# Shaping a minibinder against Gar1

The target was the H/ACA RNA-protein complex protein Gar1 from Nitrososphaerota: MTCMSSARRRLKRLGKVRGIVERSLILEGEMIPELGEKVYDSKMSEVGRVLSVFGPTNRFFIEVSLSRDARYEEGTPLYILEEKRGRRDTRRSSR

The starting design was a helical minibinder of 87 residues: GLSEEQVKEIIENRLKEMKKKFGELAEKYKEELKEMIKEHVERQRKNYRALKKRDEGLESEEEFLGNYELALYTLFKLFKEFLEAQQ

Predicted structure:
Amino acid sequence: MTCMSSARRRLKRLGKVRGIVERSLILEGEMIPELGEKVYDSKMSEVGRVLSVFGPTNRFFIEVSLSRDARYEEGTPLYILEEKRGRRDTRRSSR
Amino acid sequence: GLSEEQVKEIIENRLKEMKKKFGELAEKYKEELKEMIKEHVERQRKNYRALKKRDEGLESEEEFLGNYELALYTLFKLFKEFLEAQQ
């Protein structure tokens, strides 16, 4: 099923909750975000903003400064919003 | 944990990288930059301890903090913001 192109934002996995320190969630990262980027849960509710990225490049972590009193179980995925319009052309591979 | 000497080395290595990036501005504001790095390292140490409790597969604290390429990204942004505030 092909979704028709529109100016839609989609949730992209940022990482999974691994802990909490004071008022920050620590995620195991799945992509490197921009600092200050808004972070959302699976219900598109804003959780906070990216504060820092740290740790080894092959297994890095993301600190998310909480914007509200939120609790998430370890392993819970969190997301950023990504706009999926205006990407490069999709080319058919040569045969 | 880390010895006092190991913590000093971690801070100095990050100072060297910041000087490569920002040149004379890093030297001009060396004390402010050093304090920023110290605070950032201490926050990372706190974060590491929380993670280590739940994940025995993490590297040693020395290896974790010594792998700082991504941590420098945060410092670059923080120092850029500091410099802009001096303008």

The site on Gar1 combined a group of strands, bearing Val21, Ile26, Phe54 and Phe61, with a loop running through Gly55, Pro56 and Thr57. Charged target residues, including Arg18, Glu22, Glu63 and Glu74, lay around these. The binder's helix 2 rested on the strands, helix 3 met Phe54 and the loop, and helix 4 reached from that loop to target Leu35.

All structures and binding effects described here were predicted by computation, and none was measured in a laboratory. Each trial was made on the best design so far, called the baseline, and compared with it.

## The target's loop and adjoining strands

In the presence of F64V, the first trial, predicted binding was diminished. Phe64, on binder helix 3, had lain against target Phe54, Gly55, Pro56 and Phe61. Valine reached only Phe54 and Pro56, which suggested that it was too short to cover this largely nonpolar surface. The baseline kept Phe64.

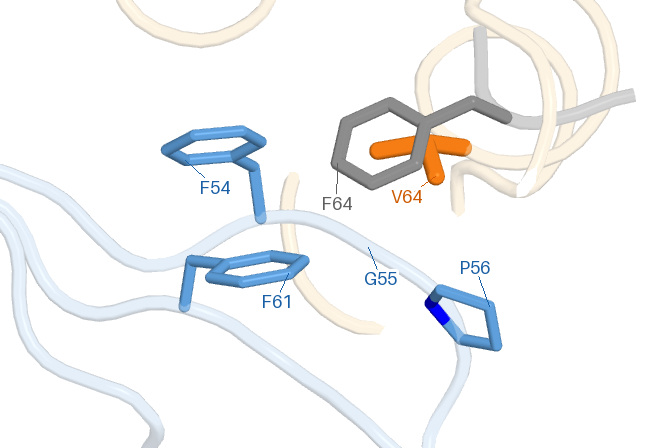
F64V is shown beside target Phe54, Gly55, Pro56 and Phe61, with the old side chain gray, the new one orange and target residues blue. Throughout, dashed lines are the polar contacts of just the one model drawn; some don't hold up in repeat predictions, and the text doesn't count them.

As a result of A50V in trial 2, predicted affinity increased. Ala50, on binder helix 2, had only grazed target Val21, whereas valine settled against it. The added methyl groups probably closed a gap and buried more hydrophobic surface. A50V entered the baseline.

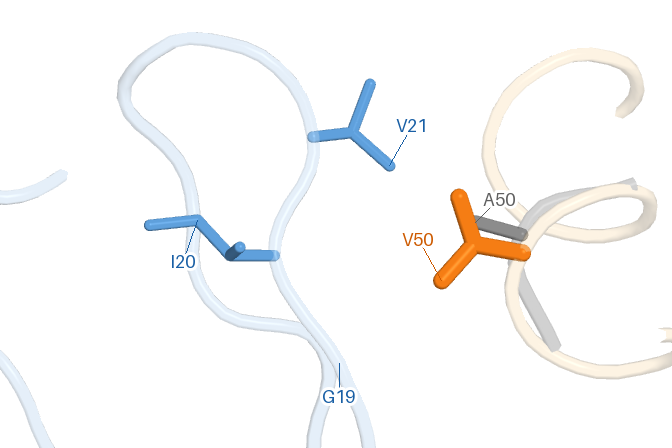
A50V is shown with target Gly19, Ile20 and Val21.

For K46R+N47H+R54A in trial 3, the prediction was of greatly weakened binding. All three mutations lay on binder helix 2. His47 touched target Val21 and Glu63 as well as the asparagine's partners, Ile26 and Phe54. However, Arg46 lost the lysine's salt bridge to target Glu22, and Ala54 gave up both a salt bridge to target Glu74 and a hydrogen bond to the backbone of target Arg18. These polar losses may have contributed, as may crowding by histidine. The set was discarded.

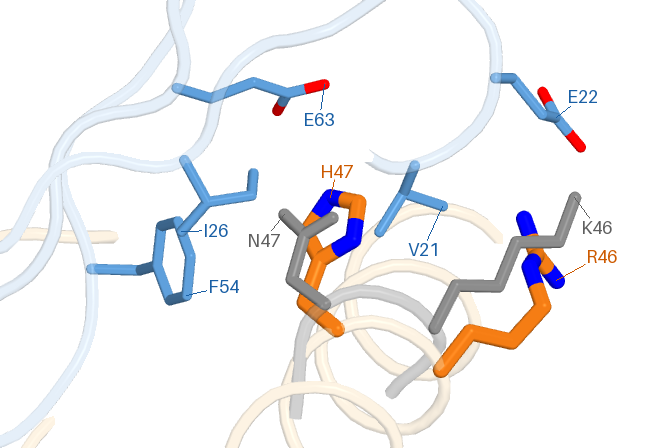
K46R+N47H is shown with target Val21, Glu22, Ile26, Phe54 and Glu63.

When E69D was made in trial 4, predicted binding went down. Glu69, on binder helix 4, had leaned on target Thr57, which aspartate scarcely reached. Because the charge was unchanged, the loss of one methylene group was the likely cause. Glu69 stayed.

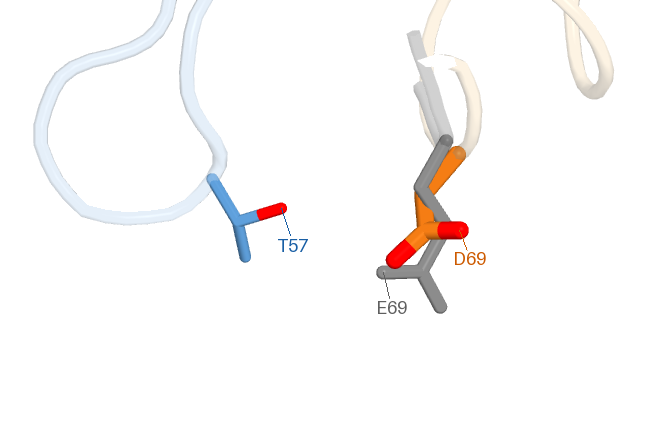
E69D is shown next to target Thr57.

## The charged rim and the region around helix 3

In the R43E+R54F+L58P variant of trial 5, the modelled association was far weaker than in the baseline. On binder helix 2, Glu43 faced target Glu63 with a like charge where arginine had formed a salt bridge. Binder Phe54 lay against target Arg18, Gly19 and Ile26 but could not pair with Glu74, while Pro58, in the following binder loop, lost the leucine's contact with target Phe61. The whole binder also shifted. Charge repulsion was one plausible cause among several, and none of the mutations was kept.

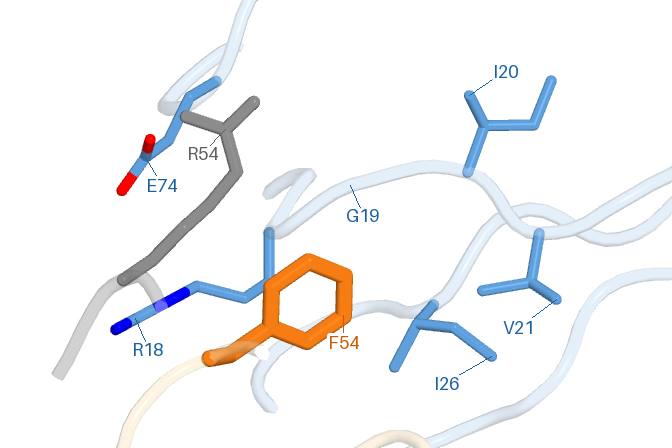
R54F is shown with target Arg18, Gly19, Ile26 and Glu74.

Predicted binding under R54K+G66E, in trial 6, was impaired. Binder Lys54 preserved the salt bridge to target Glu74 and touched target Arg18, but lacked the arginine's hydrogen bond to that residue's backbone. Position 66, on binder helix 3, made no lasting target contact as either glycine or glutamate. The contacts could not establish which mutation was responsible, and the baseline stood.

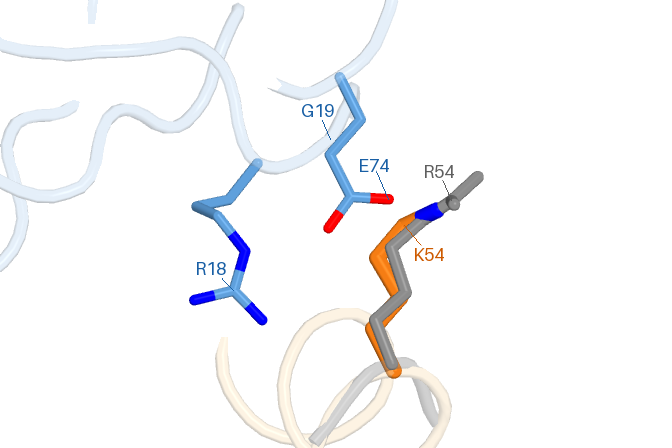
R54K is shown with target Arg18, Gly19 and Glu74.

In the presence of E59K+F64W, in trial 7, predicted binding was sharply diminished. Binder Trp64 retained target Phe54 and Phe61 but lost Gly55 and Pro56. Lys59, in a binder loop, lost the glutamate's faint contact with target Pro56, and binder Glu69 came away from target Thr57. Taken with F64V, this suggested that phenylalanine fitted the target loop better than a smaller or larger side chain, although E59K may have shared the blame. Neither mutation was retained.

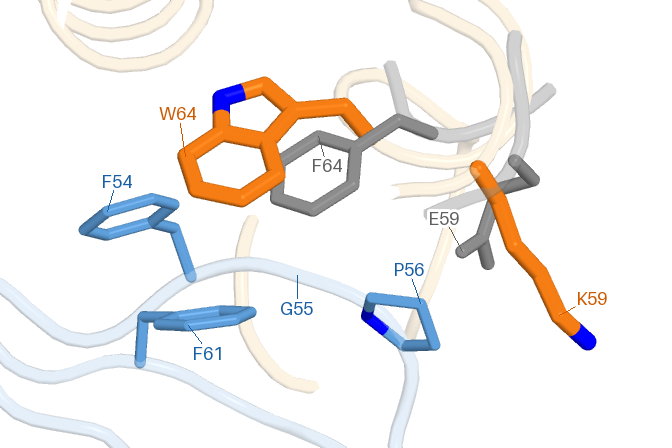
E59K+F64W is shown with target Phe54, Gly55, Pro56 and Phe61.

## The binding faces of helices 2 and 4

As a result of N47A+R54K+A71S in trial 8, computed affinity increased. Binder Ala47 touched target Ile26 and Phe54, as asparagine had. Binder Lys54 again paired with target Glu74 without the hydrogen bond to Arg18, and Ser71, on binder helix 4, only skimmed target Val53 and Phe54, like the alanine before it. Elsewhere, binder Lys46 gained target Val21, and target Phe54 exchanged contact with binder Leu51 for binder Leu70. Removing a polar amide from a hydrophobic patch may have helped, but N47A was not tested alone. All three mutations joined the baseline.

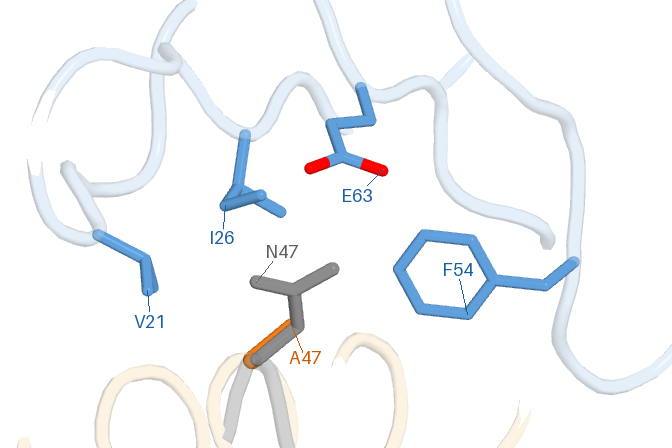
N47A is shown with target Val21, Ile26, Phe54 and Glu63.

For Q44E+K77Q in trial 9, the prediction was of improved binding. Glu44, on binder helix 2, rested on target Phe54 as glutamine had. Gln77, on binder helix 4, stayed against target Leu35 but gave up the lysine's salt bridge to target Glu34. The contacts did not explain the gain. Both mutations were carried forward.

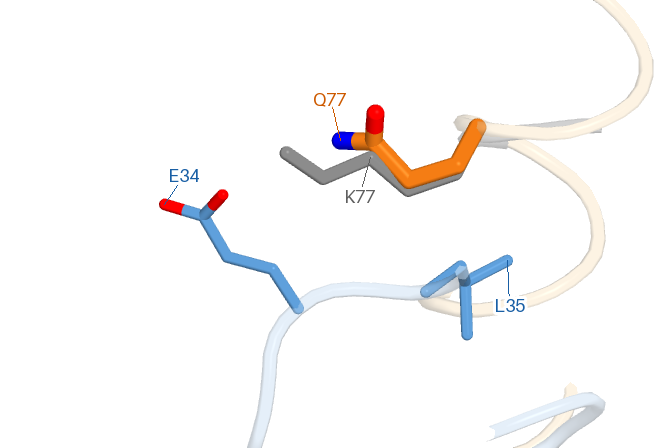
K77Q is shown beside target Glu34 and Leu35.

When L70M was made in trial 10, predicted binding stayed about level. Leu70, on binder helix 4, sat among target Val53, Phe54, Thr57 and Phe60. Methionine kept these neighbours and also reached target Ile32. Either hydrophobic side chain apparently filled the space adequately, and the baseline kept leucine.

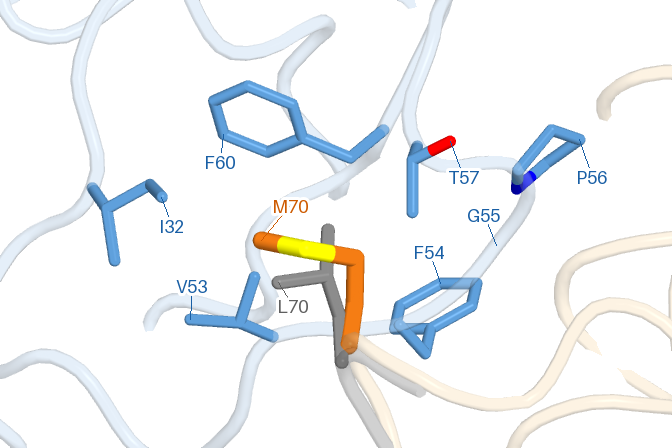
L70M is shown with target Ile32, Val53, Phe54, Thr57 and Phe60.

In the E44Y+A47F+E69L variant of trial 11, the computed association was much weaker than in the baseline. Binder Tyr44 added a hydrogen bond to target Ser52, and binder Phe47 spread beyond the alanine's contacts to target Val21, Ser24 and Glu63. Binder Leu69, however, lost hold of target Thr57. That loss echoed E69D, and a ring at position 47 may have crowded the interface despite its extra contacts. The set was dropped.

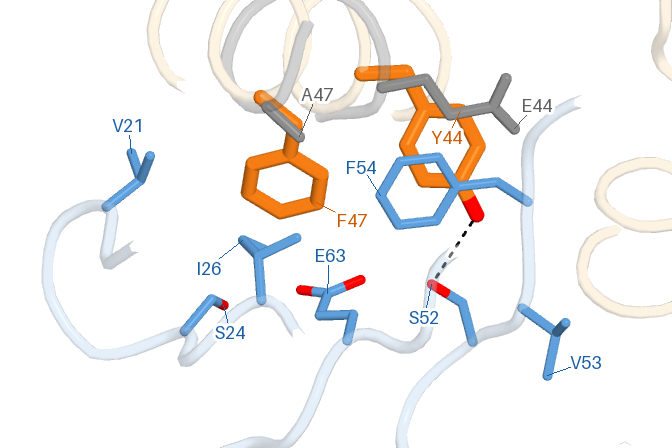
E44Y+A47F is shown with target Val21, Ser24, Ile26, Ser52, Phe54 and Glu63.

## Helix 2 along target Val21 and Glu63

Predicted binding under V50F, in trial 12, was essentially preserved. Binder Phe50 kept the valine's contact with target Val21 and extended to Arg18 and Gly19. Meanwhile, binder Lys54 lost target Arg18, and binder Lys46 moved its nonpolar contact from target Val21 to Glu22. The ring seemed to gain surface at its neighbours' expense, and Val50 remained.

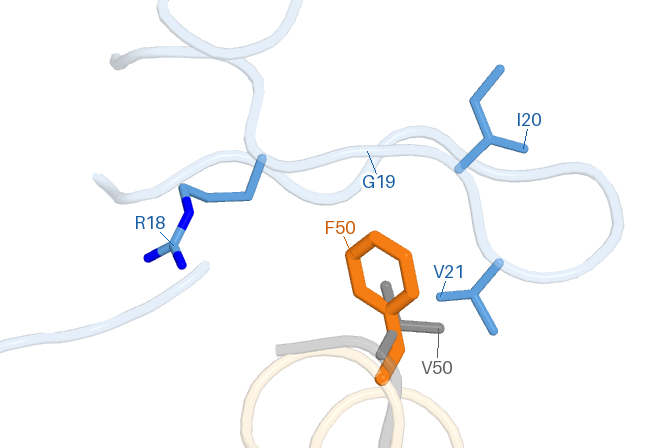
V50F is shown with target Arg18, Gly19, Ile20 and Val21.

In the presence of R43L, in trial 13, modelled binding appeared unaffected. Binder Leu43 still touched target Glu63, but without the salt bridge. Binder His40 gained a hydrogen bond to target Ser52, while binder Val50 slipped off target Val21. The salt bridge thus seemed dispensable, or its loss was offset. The baseline retained Arg43.

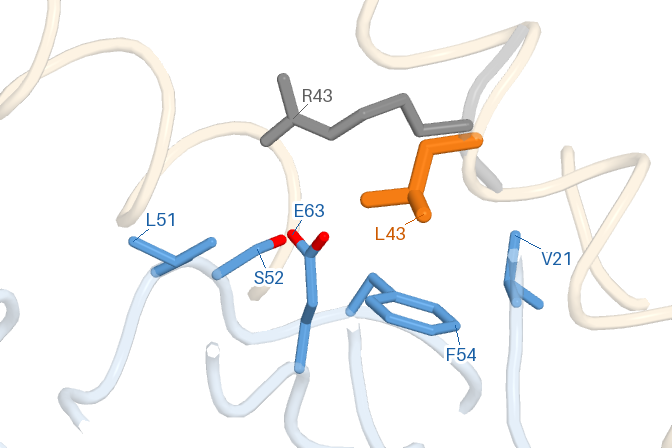
R43L is shown with target Val21, Ser52, Phe54 and Glu63.

## Target Phe54 and the strands toward Arg18

As a result of A47N+L70Q in trial 14, predicted affinity decreased. Both binder positions kept their target partners: Ile26 and Phe54 for Asn47, and Val53, Phe54, Thr57 and Phe60 for Gln70. The penalty therefore probably lay in chemistry, since amides shed water at a cost that nonpolar neighbours cannot repay. The two effects were not separated, and neither mutation was kept.

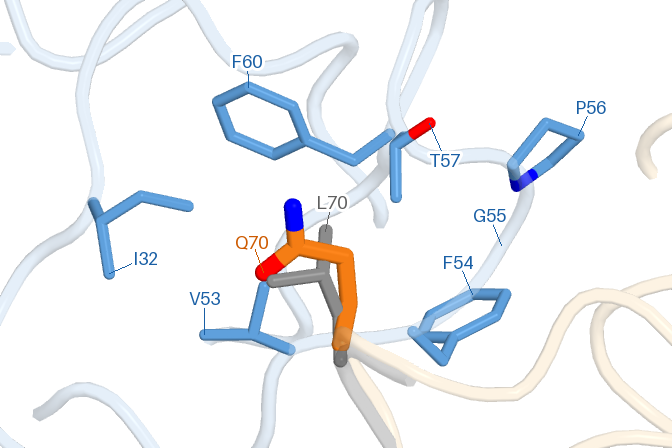
L70Q is shown with target Val53, Phe54, Thr57 and Phe60.

For L51W+S71L in trial 15, the prediction was of severely weakened binding. Leu51, on binder helix 2, had spanned target Ile26 and Phe61, whereas tryptophan held only Phe61. Binder Leu71 brushed the target as lightly as serine had. Binder Lys54 also lost target Arg18, and binder Leu70 lost target Phe54, suggesting that the added bulk disturbed the fit of both helices. The baseline was unchanged.

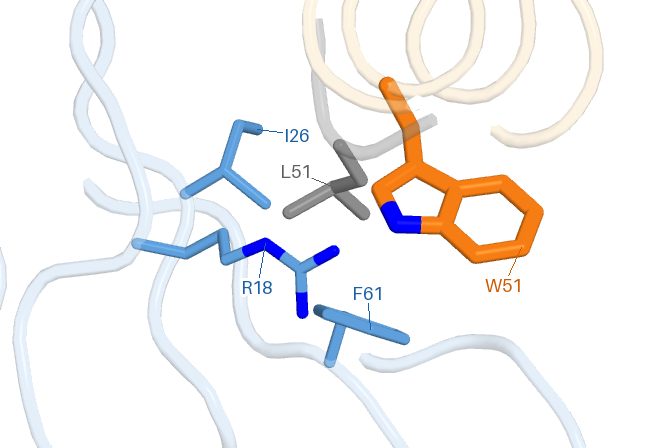
L51W is shown with target Arg18, Ile26 and Phe61.

When K54R was made in trial 16, predicted binding held about steady. Binder Arg54 kept the salt bridge to target Glu74 but not the lysine's contact with target Arg18. Either positive side chain seemed to serve, hinting that G66E had contributed to the loss in trial 6, although the baseline had changed since then. Lys54 was kept.

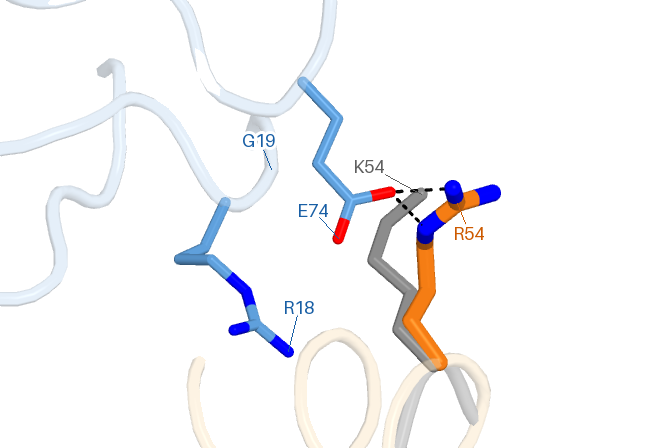
K54R is shown with target Arg18, Gly19 and Glu74.

## The whole interface

The best design came from trial 9, carried Q44E+N47A+A50V+R54K+A71S+K77Q, and had this sequence: GLSEEQVKEIIENRLKEMKKKFGELAEKYKEELKEMIKEHVERERKAYRVLKKKDEGLESEEEFLGNYELSLYTLFQLFKEFLEAQQ

It was predicted to bind far better than the starting design, and its interface was modelled with confidence.

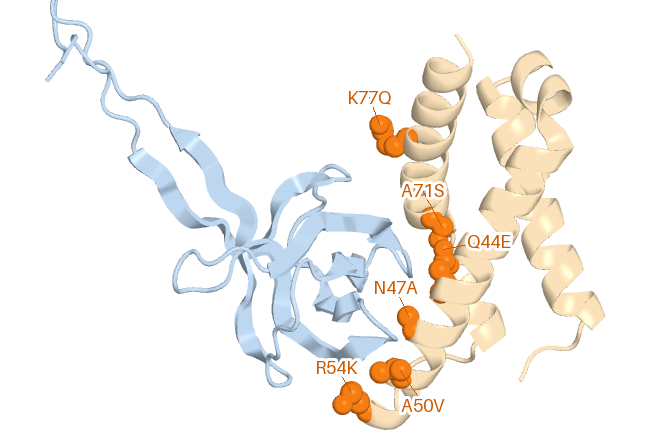
The final complex is shown with the target pale blue, the binder pale orange and the side chains that differ from the start as orange spheres.

The predictions favored a closely fitted hydrophobic centre. On the binder, this meant Phe64 over target Phe54, Gly55, Pro56 and Phe61, leucine or methionine at position 70, and valine or phenylalanine at position 50 against target Val21. Combined mutations also pointed, less surely, to a small Ala47 and a medium-sized Leu51 on the binder, both facing target Ile26.

Around that centre, the predictions favored binder Glu69, long enough to reach target Thr57, and lysine or arginine at binder position 54 opposite target Glu74. Binder Lys46 remained paired with target Glu22, while binder position 43 accepted arginine or leucine. The clearest changes to avoid were shorter side chains at binder positions 64 and 69. Combined mutations further argued against bulky replacements at binder positions 47, 51, 64 and 71, polar amides at 47 and 70, and a negative charge facing target Glu63.